# Reshaping a nanobody against a YdhG-like protein

The target was a YdhG-like domain-containing protein from Actinomycetes.

Target sequence: MPGELEAMLAGLEEPTRAAVVRVYDRARALVPDAVDGLGYGMPALVHRGRPLVAVRPAARHIGLYPFSPAAIDAVRPELVGFALSKGTVRFTPERPVPDDVLDRLLTVRRDEIECA

Starting nanobody, numbered sequentially along the chain: EVQLVESGGGVVQPGRSLRLSCAASGFTMIKSFTHWVRQAPGKGLEWIGYIYLRDIKGYNPSLKSLVTISRDDSTNTLYLQMNSLRAEDTAIYYCAKRTSYGSPTDLNPSSYYWGKGTLVTVSS

Modelled complex:
């Protein structure tokens, strides 16, 4: 597990790498105890044994996975114009999730894990 | 059996404050989106706000400066503090629990368990 996330990031080109790194940097700042691991088989940050967040680049977008439909619901009114599904927010390097919305989304997922 | 019982409504003078309560049973409020929603006479439902988990809150932007939502986890009770009340705040105020995922501003009635409501009348 250690190094898989770093290896994935090293394989990305700009501007995608910076956009992905930004999400993980904010997540680590919010949850300093989070560690590299897996969430449903994908590289992720893990907090208290539960997946906190994963970011998966794809051909036409980047997928943000907070592993929580409720976390997405909490910020859904602030995500007008983003493609959303039950467990995924899609963004691009040109239109990232705003910092304050990202922090709120991650805070909800952190609190879910800690309140469990 | 989810139950929501609102209280604290009544007749109040303009400019005054009022705190509404909602006692809940059949679920643990901290783990659910719980909402305040109001309906003025002859109008549709208007979402006020929600609370979720420790202190995750969302408010209707038009009401954000006038209201505060809080919760007492030890009594499983939701509160709505309303300040500087105006005649247009006259409404039935409902406590509601979301039954499914979806936008917290989507007021499809079948997506919530509802209390019976408490009437607030703002009148001289």
């Amino acid at each position: 597990m250690p190094g898989e996330l770093e290896a994935m990031l090293a394989g990305l080109e700009e501007p995608t790498r910076a956009a992905v790194v930004r999400v993980y940097d904010r997540a680590r700042a919010l949850v300093p105890d989070a560690v590299d691991g897996l969430g449903y088989g994908m590289p992720a940050l893990v907090h208290r044994g539960r997946p906190l967040v994963a970011v998966r680049p794809a051909a036409r977008h980047i997928g943000l996975y907070p592993f929580s439909p409720a976390a997405i619901d909490a910020v859904r009114p602030e995500l007008v114009g983003f493609a959303l599904s039950k467990g995924t927010v899609r963004f691009t390097p040109e239109r990232p999730v705003p910092d304050d919305v990202l922090d709120r989304l991650l805070t909800v997922r952190r609190d879910e894990i800690e309140c469990a | 059996e989810v139950q929501l019982v609102e209280s604290g409504g009544g007749v109040v003078q303009p400019g005054r404050s009022l705190r509404l309560s909602c006692a809940a049973s059949g679920f643990t409020m901290i783990k659910s989106f719980t909402h305040w929603v109001r309906q003025a006479p002859g109008k549709g439902l208007e979402w006020i706000g929600y609370i979720y988990l420790r202190d995750i809150k969302g408010y209707n932007p038009s009401l954000k400066s006038l209201v505060t939502i809080s919760r007492d986890d030890s009594t499983n009770t939701l509160y709505l503090q309303m300040n500087s009340l105006r005649a247009e705040d006259t409404a039935i105020y409902y406590c509601a629990k979301r039954t499914s995922y979806g936008s917290p501003t989507d007021l499809n009635p079948s997506s919530y368990y509802w209390g019976k409501g408490t009437l607030v009348t703002v009148s001289s």

All structures and binding outcomes here were computed rather than measured.

## 1. Ile56Lys

Swapping Ile56 in the nanobody's CDR2 loop for lysine worsened predicted binding. The isoleucine had rested against Val108 on a target helix, and the variant had no reliable pose. A charged side chain was probably a poor partner for valine, and the starting sequence remained the working design.

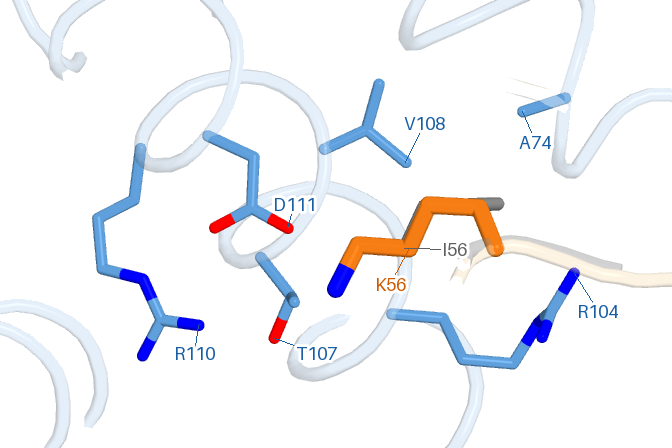
Ile56Lys overlaid on the earlier pose, with the old side chain gray, the new one orange and target residues, including Val108 and Asp111, blue. Here and below, any dashes link polar atoms that lie close in one sampled model; a bond that most other predictions lack is treated as absent in the text.

## 2. Tyr50Asp and Tyr52Trp

With Tyr50Asp and Tyr52Trp together in CDR2, the nanobody was predicted to bind worse. Tyr50 had hydrogen-bonded to the backbone of target Ala74, while Tyr52 had touched target Ala70 and Val108 and hydrogen-bonded to Glu112. No clear pose emerged. Losing either tyrosine could have been responsible, and both swaps were dropped.

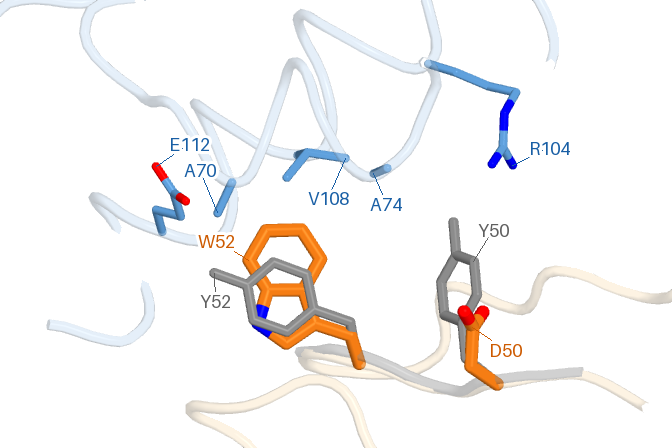
Tyr50Asp and Tyr52Trp overlaid on the earlier pose, near target Ala70, Ala74, Val108 and Glu112.

## 3. Ile56Met

The Ile56Met variant was predicted to bind worse and was set aside. Methionine kept the position hydrophobic, yet the nanobody's placement was uncertain. Since lysine and methionine are both long and flexible, target Val108 may have favored isoleucine's compact, branched shape.

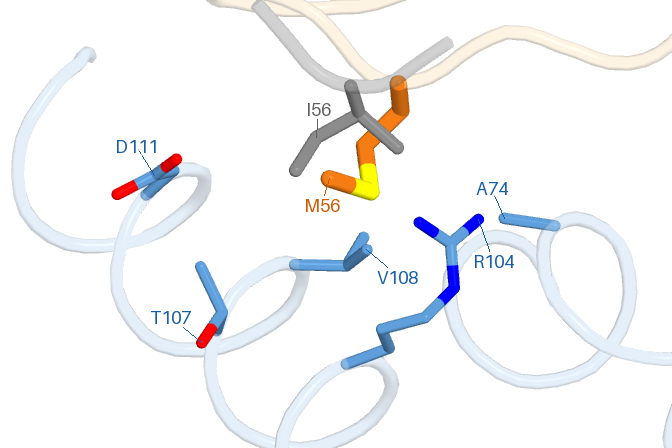
Ile56Met near target Thr107, Val108 and Asp111.

## 4. Pro104Tyr

Pro104Tyr, in CDR3, improved predicted binding and entered the working design. Proline had touched target Pro77. Tyrosine kept that contact, packed against target Asp73 and hydrogen-bonded to its backbone, so its longer reach and hydroxyl likely suited this helix. Elsewhere, the nanobody's Phe33 gained packing against target Asp73, as did Tyr52 against target Glu112, while Ser103 eased away from target Arg76.

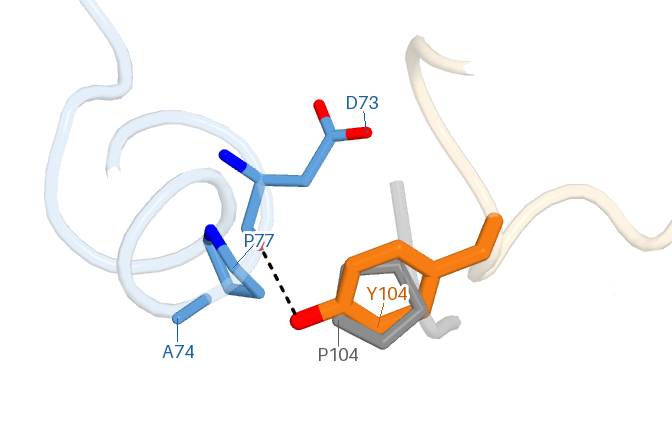
Pro104Tyr beside target Asp73, Ala74 and Pro77.

## 5. Phe33Leu

The CDR1 swap Phe33Leu was predicted to bind far worse and was not kept. The phenylalanine ring had covered target Ala70, Asp73 and Ala74, and with leucine no dependable pose was found. In this version of the nanobody, the smaller side chain may have filled that space less well.

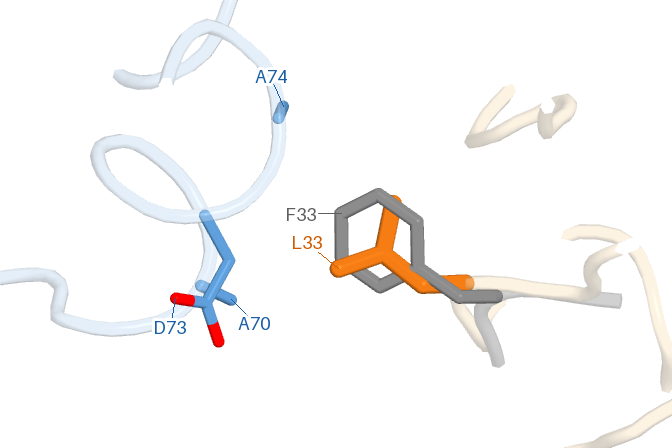
Phe33Leu beside target Ala70, Asp73 and Ala74.

## 6. Tyr52His and Arg54Gln

Pairing Tyr52His with Arg54Gln in CDR2 made predicted binding far worse. Tyr52 had lain against target Ala70, Val108 and Glu112, hydrogen-bonding to the last. Arg54 had formed a salt bridge with target Asp111 and touched Cys115. The smaller ring, the missing charge or both could explain why no convincing pose remained, and neither swap was retained.

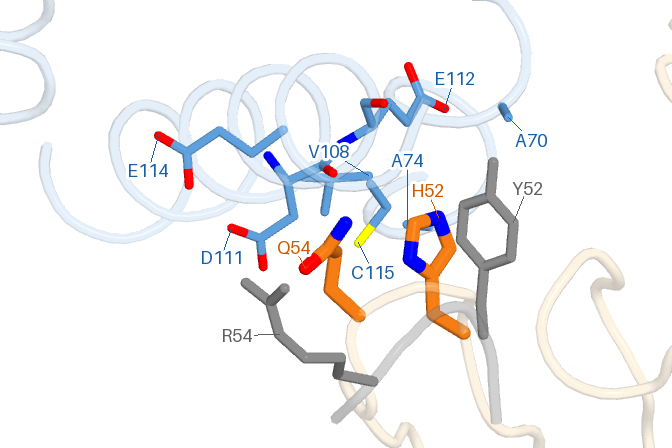
Tyr52His and Arg54Gln overlaid on the earlier pose, near target Val108, Asp111, Glu112 and Cys115.

## 7. Gly102Arg

With Gly102Arg in CDR3, the nanobody was predicted to bind far worse, so glycine stayed. Its backbone had hydrogen-bonded to target Asp73, whereas the variant could not be placed reliably. Arginine can pair with aspartate, but glycine's small size and backbone freedom probably mattered more here.

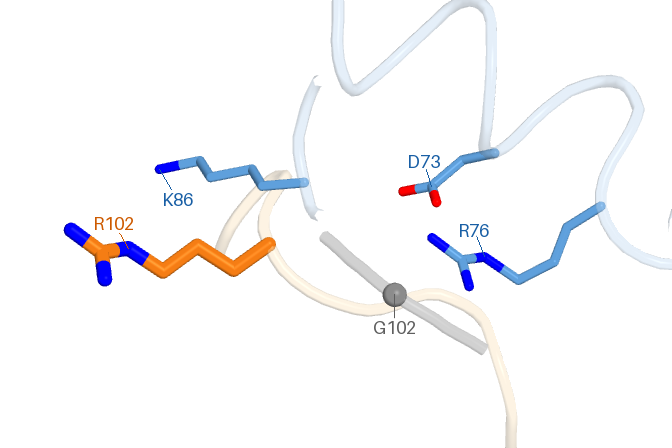
Gly102Arg overlaid on the earlier pose, near target Asp73, Arg76 and Lys86.

## 8. Tyr112Phe

Tyr112Phe in CDR3 left predicted binding about the same and was not adopted. Neither ring made lasting contact with the target, which suggested that the hydroxyl had little role in the interface.

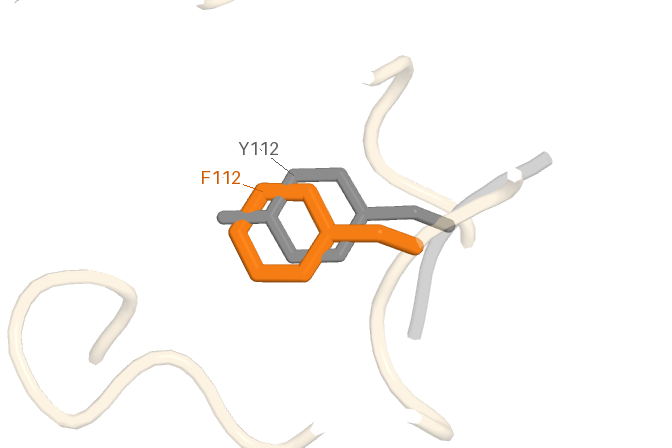
Tyr112Phe, with no target residue close enough to be drawn.

## 9. Tyr101Ala

The Tyr101Ala variant, changed in CDR3, was predicted to bind far worse and was discarded. Tyrosine had spread across target Pro69, Ala70, Asp73 and Lys86. The pose became uncertain with alanine, presumably because a methyl group could not replace such a broad packing surface.

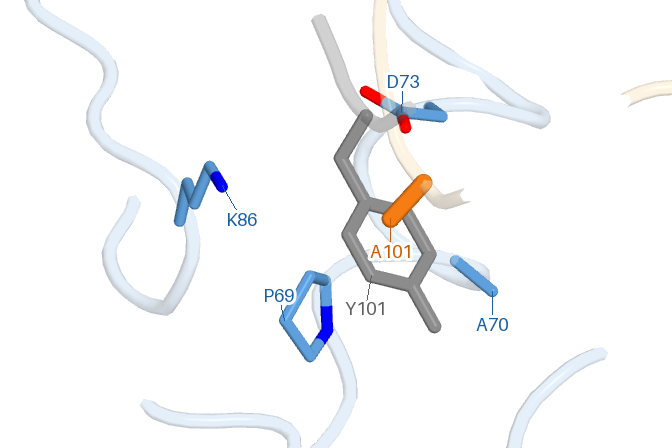
Tyr101Ala beside target Pro69, Ala70, Asp73 and Lys86.

## 10. Lys57Gln and Gly102Trp

Combining Lys57Gln in CDR2 with Gly102Trp in CDR3 gave far worse predicted binding, and neither went forward. Both original residues had made hydrogen bonds through their backbones, Lys57 to target Arg104 and Gly102 to target Asp73. The variant had no trustworthy pose. Crowding at position 102 would fit variant 7 too, although Lys57Gln may have contributed.

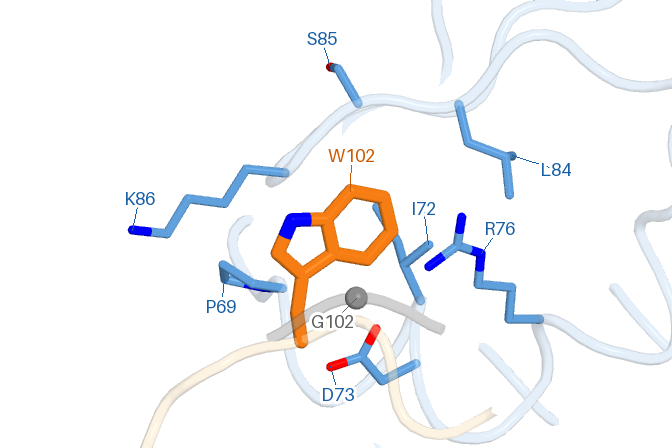
Gly102Trp near target Asp73, Arg76 and Lys86.

## 11. Ser103Asp

After the CDR3 swap Ser103Asp, predicted binding was essentially unchanged, and the working design stayed as it was. Serine had only grazed target Arg76, whereas aspartate settled against that positively charged residue. Losses elsewhere may have offset this: Phe33 left target Asp73, Tyr101 left target Lys86, and Tyr104 lost its hydrogen bond to the target backbone.

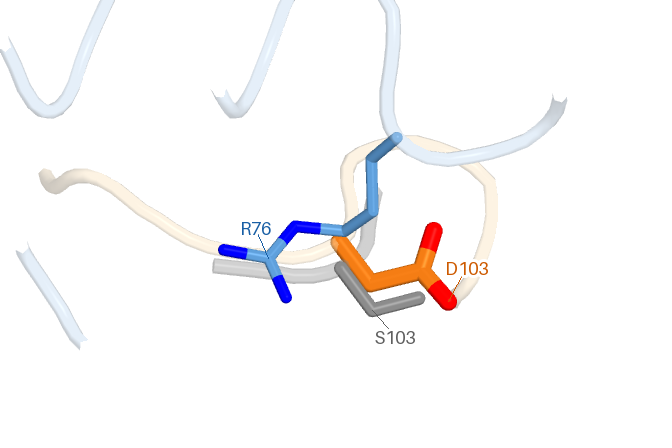
Ser103Asp beside target Arg76.

## 12. Ser103Asp and Ser111Tyr

Carrying both Ser103Asp and Ser111Tyr in CDR3, this variant was predicted to bind better and became the working design. Asp103 again lay against target Arg76, while nanobody position 111 had no lasting target contact before or after. Packing was lost between Phe33 and target Asp73 and between Tyr52 and target Glu112, along with Tyr104's hydrogen bond.

The comparison with variant 11 suggested that Tyr111 helped, at least alongside Asp103, but its contacts did not explain how.

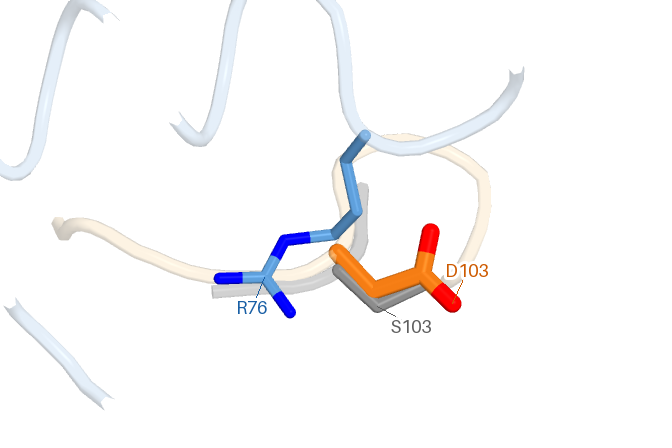
Ser103Asp in the paired variant, beside target Arg76.

## 13. Asp103Asn

The Asp103Asn variant was predicted to bind about as well as the working design, which kept its aspartate. Asparagine, similar in shape but neutral, also rested against target Arg76. The contact therefore seemed to depend more on size and polarity than on a negative charge.

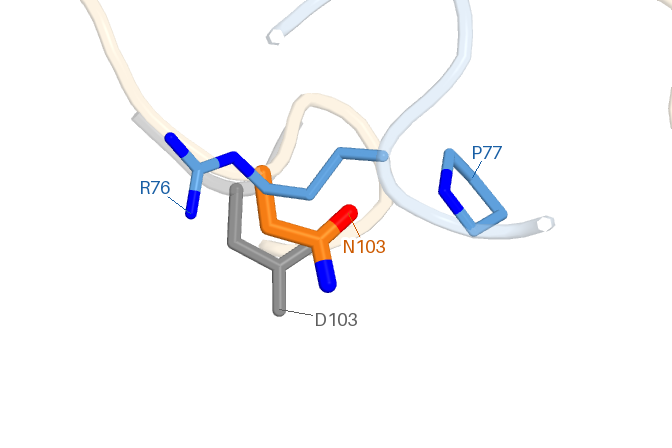
Asp103Asn near target Arg76 and Pro77.

## 14. Phe33Leu

Made on the current working design, Phe33Leu was predicted to bind better and was carried forward. Phenylalanine had by now been touching only target Ala70 and Ala74, and leucine reached Asp73 as well. Tyr52 regained its packing against target Glu112. Arg54 lost its salt bridges to target Asp111 and Glu114 but also escaped the like charge of target Arg110.

The same swap had fared far worse in variant 5, before Asp103 and Tyr111 were present. Those CDR3 changes may have shifted how the nanobody sat, altering which side chain fitted in CDR1.

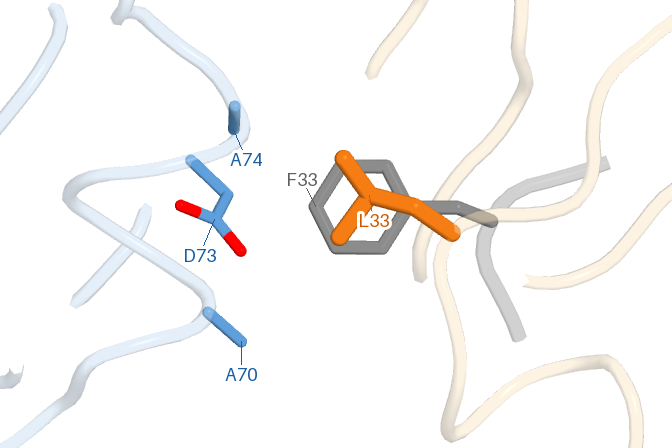
Phe33Leu near target Ala70, Asp73 and Ala74.

## 15. Tyr52Thr

Tyr52Thr in CDR2 made predicted binding far worse and was rejected. No reliable pose remained. Threonine has a hydroxyl too, but it was probably too short to span target Ala70 and Val108 and hydrogen-bond to Glu112 as tyrosine had.

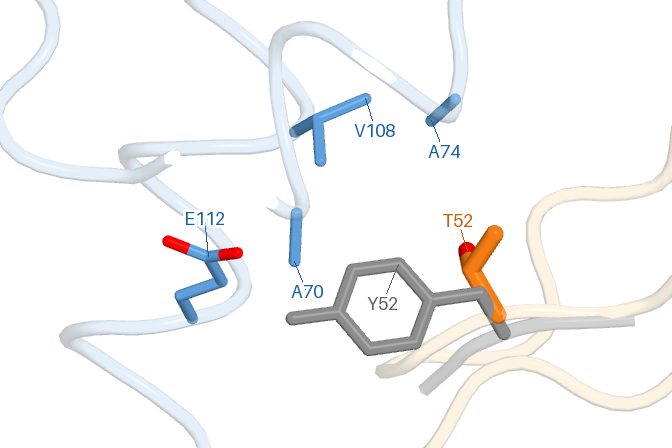
Tyr52Thr overlaid on the earlier pose, near target Ala70, Val108 and Glu112.

## 16. Tyr101Arg

With Tyr101Arg in CDR3, the nanobody was predicted to bind far worse, so tyrosine remained. Its ring had been resting on target Pro69 and Ala70, and arginine left the pose unresolved. Taken with the alanine result, this suggested that the nonpolar patch favored a broad, uncharged ring.

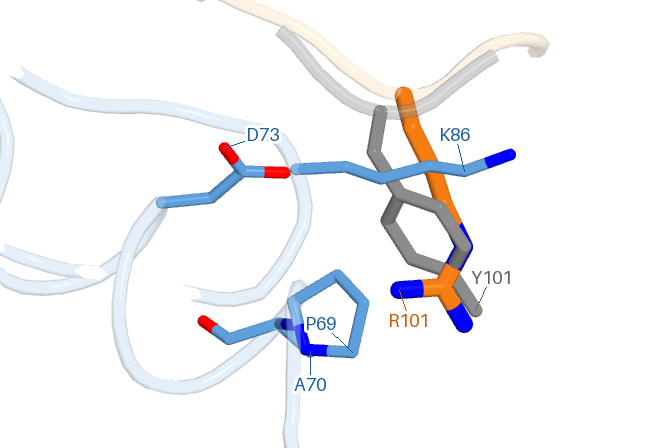
Tyr101Arg near target Pro69, Ala70, Asp73 and Lys86.

## 17. Asp103Ser

Asp103Ser, which restored the original CDR3 residue, was predicted to bind far worse and was not kept. Serine only brushed target Arg76, and Leu33 lost contact with target Ala74. Target Asp73 regained packing from Tyr101 and a backbone hydrogen bond from Tyr104, apparently without compensating. Serine and aspartate had performed alike in variant 11, so this position seemed to matter more with Leu33 and Tyr111 present.

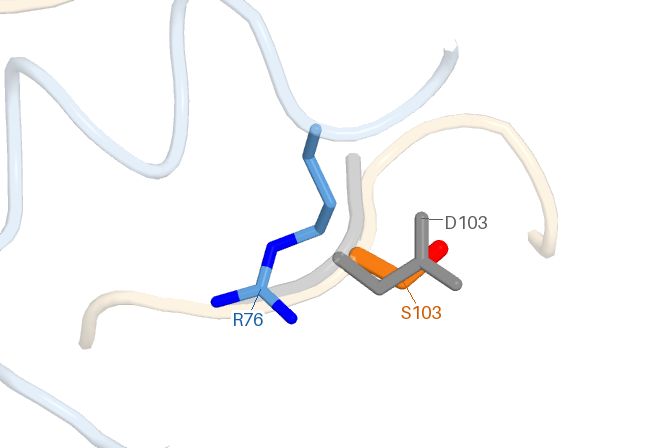
Asp103Ser beside target Arg76.

## What this target wants from a binder

The best design was variant 14, carrying Phe33Leu, Ser103Asp, Pro104Tyr and Ser111Tyr. It was predicted to bind far better than the starting nanobody, with moderate confidence in the modelled interface.

Final sequence: EVQLVESGGGVVQPGRSLRLSCAASGFTMIKSLTHWVRQAPGKGLEWIGYIYLRDIKGYNPSLKSLVTISRDDSTNTLYLQMNSLRAEDTAIYYCAKRTSYGDYTDLNPSYYYWGKGTLVTVSS

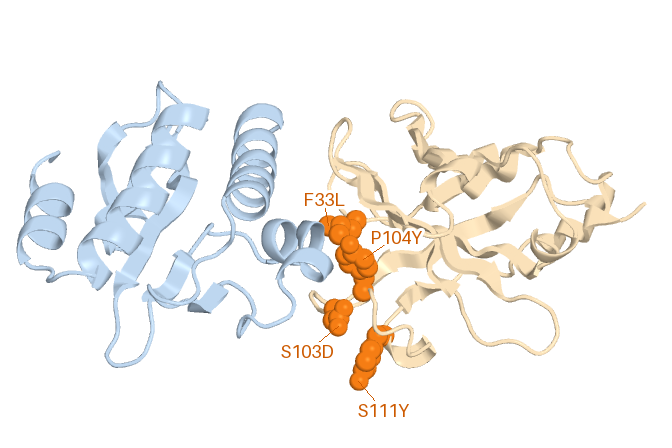
The final complex, with the target pale blue, the nanobody pale orange and side chains that differ from the start as orange spheres.

Along the target's helical stretch from Pro69 to Pro77, the predictions favored tyrosines at nanobody positions 101 and 104, glycine at 102 for its backbone hydrogen bond, and aspartate or asparagine at 103 against target Arg76. Tyr50 supplied another hydrogen bond, though it was never swapped alone. Leucine was preferred at 33 only once Asp103 and Tyr111 were in place, so those three are best kept together.

Around target Val108, Asp111 and Glu112, the predictions favored the ring and hydroxyl of Tyr52 and the branched hydrophobic side chain of Ile56, with the untested Leu53 packing alongside. They argued against bulky residues at 102, a small or positively charged residue at 101, long flexible side chains at 56, replacing Tyr52, and returning to serine at 103 in the final design.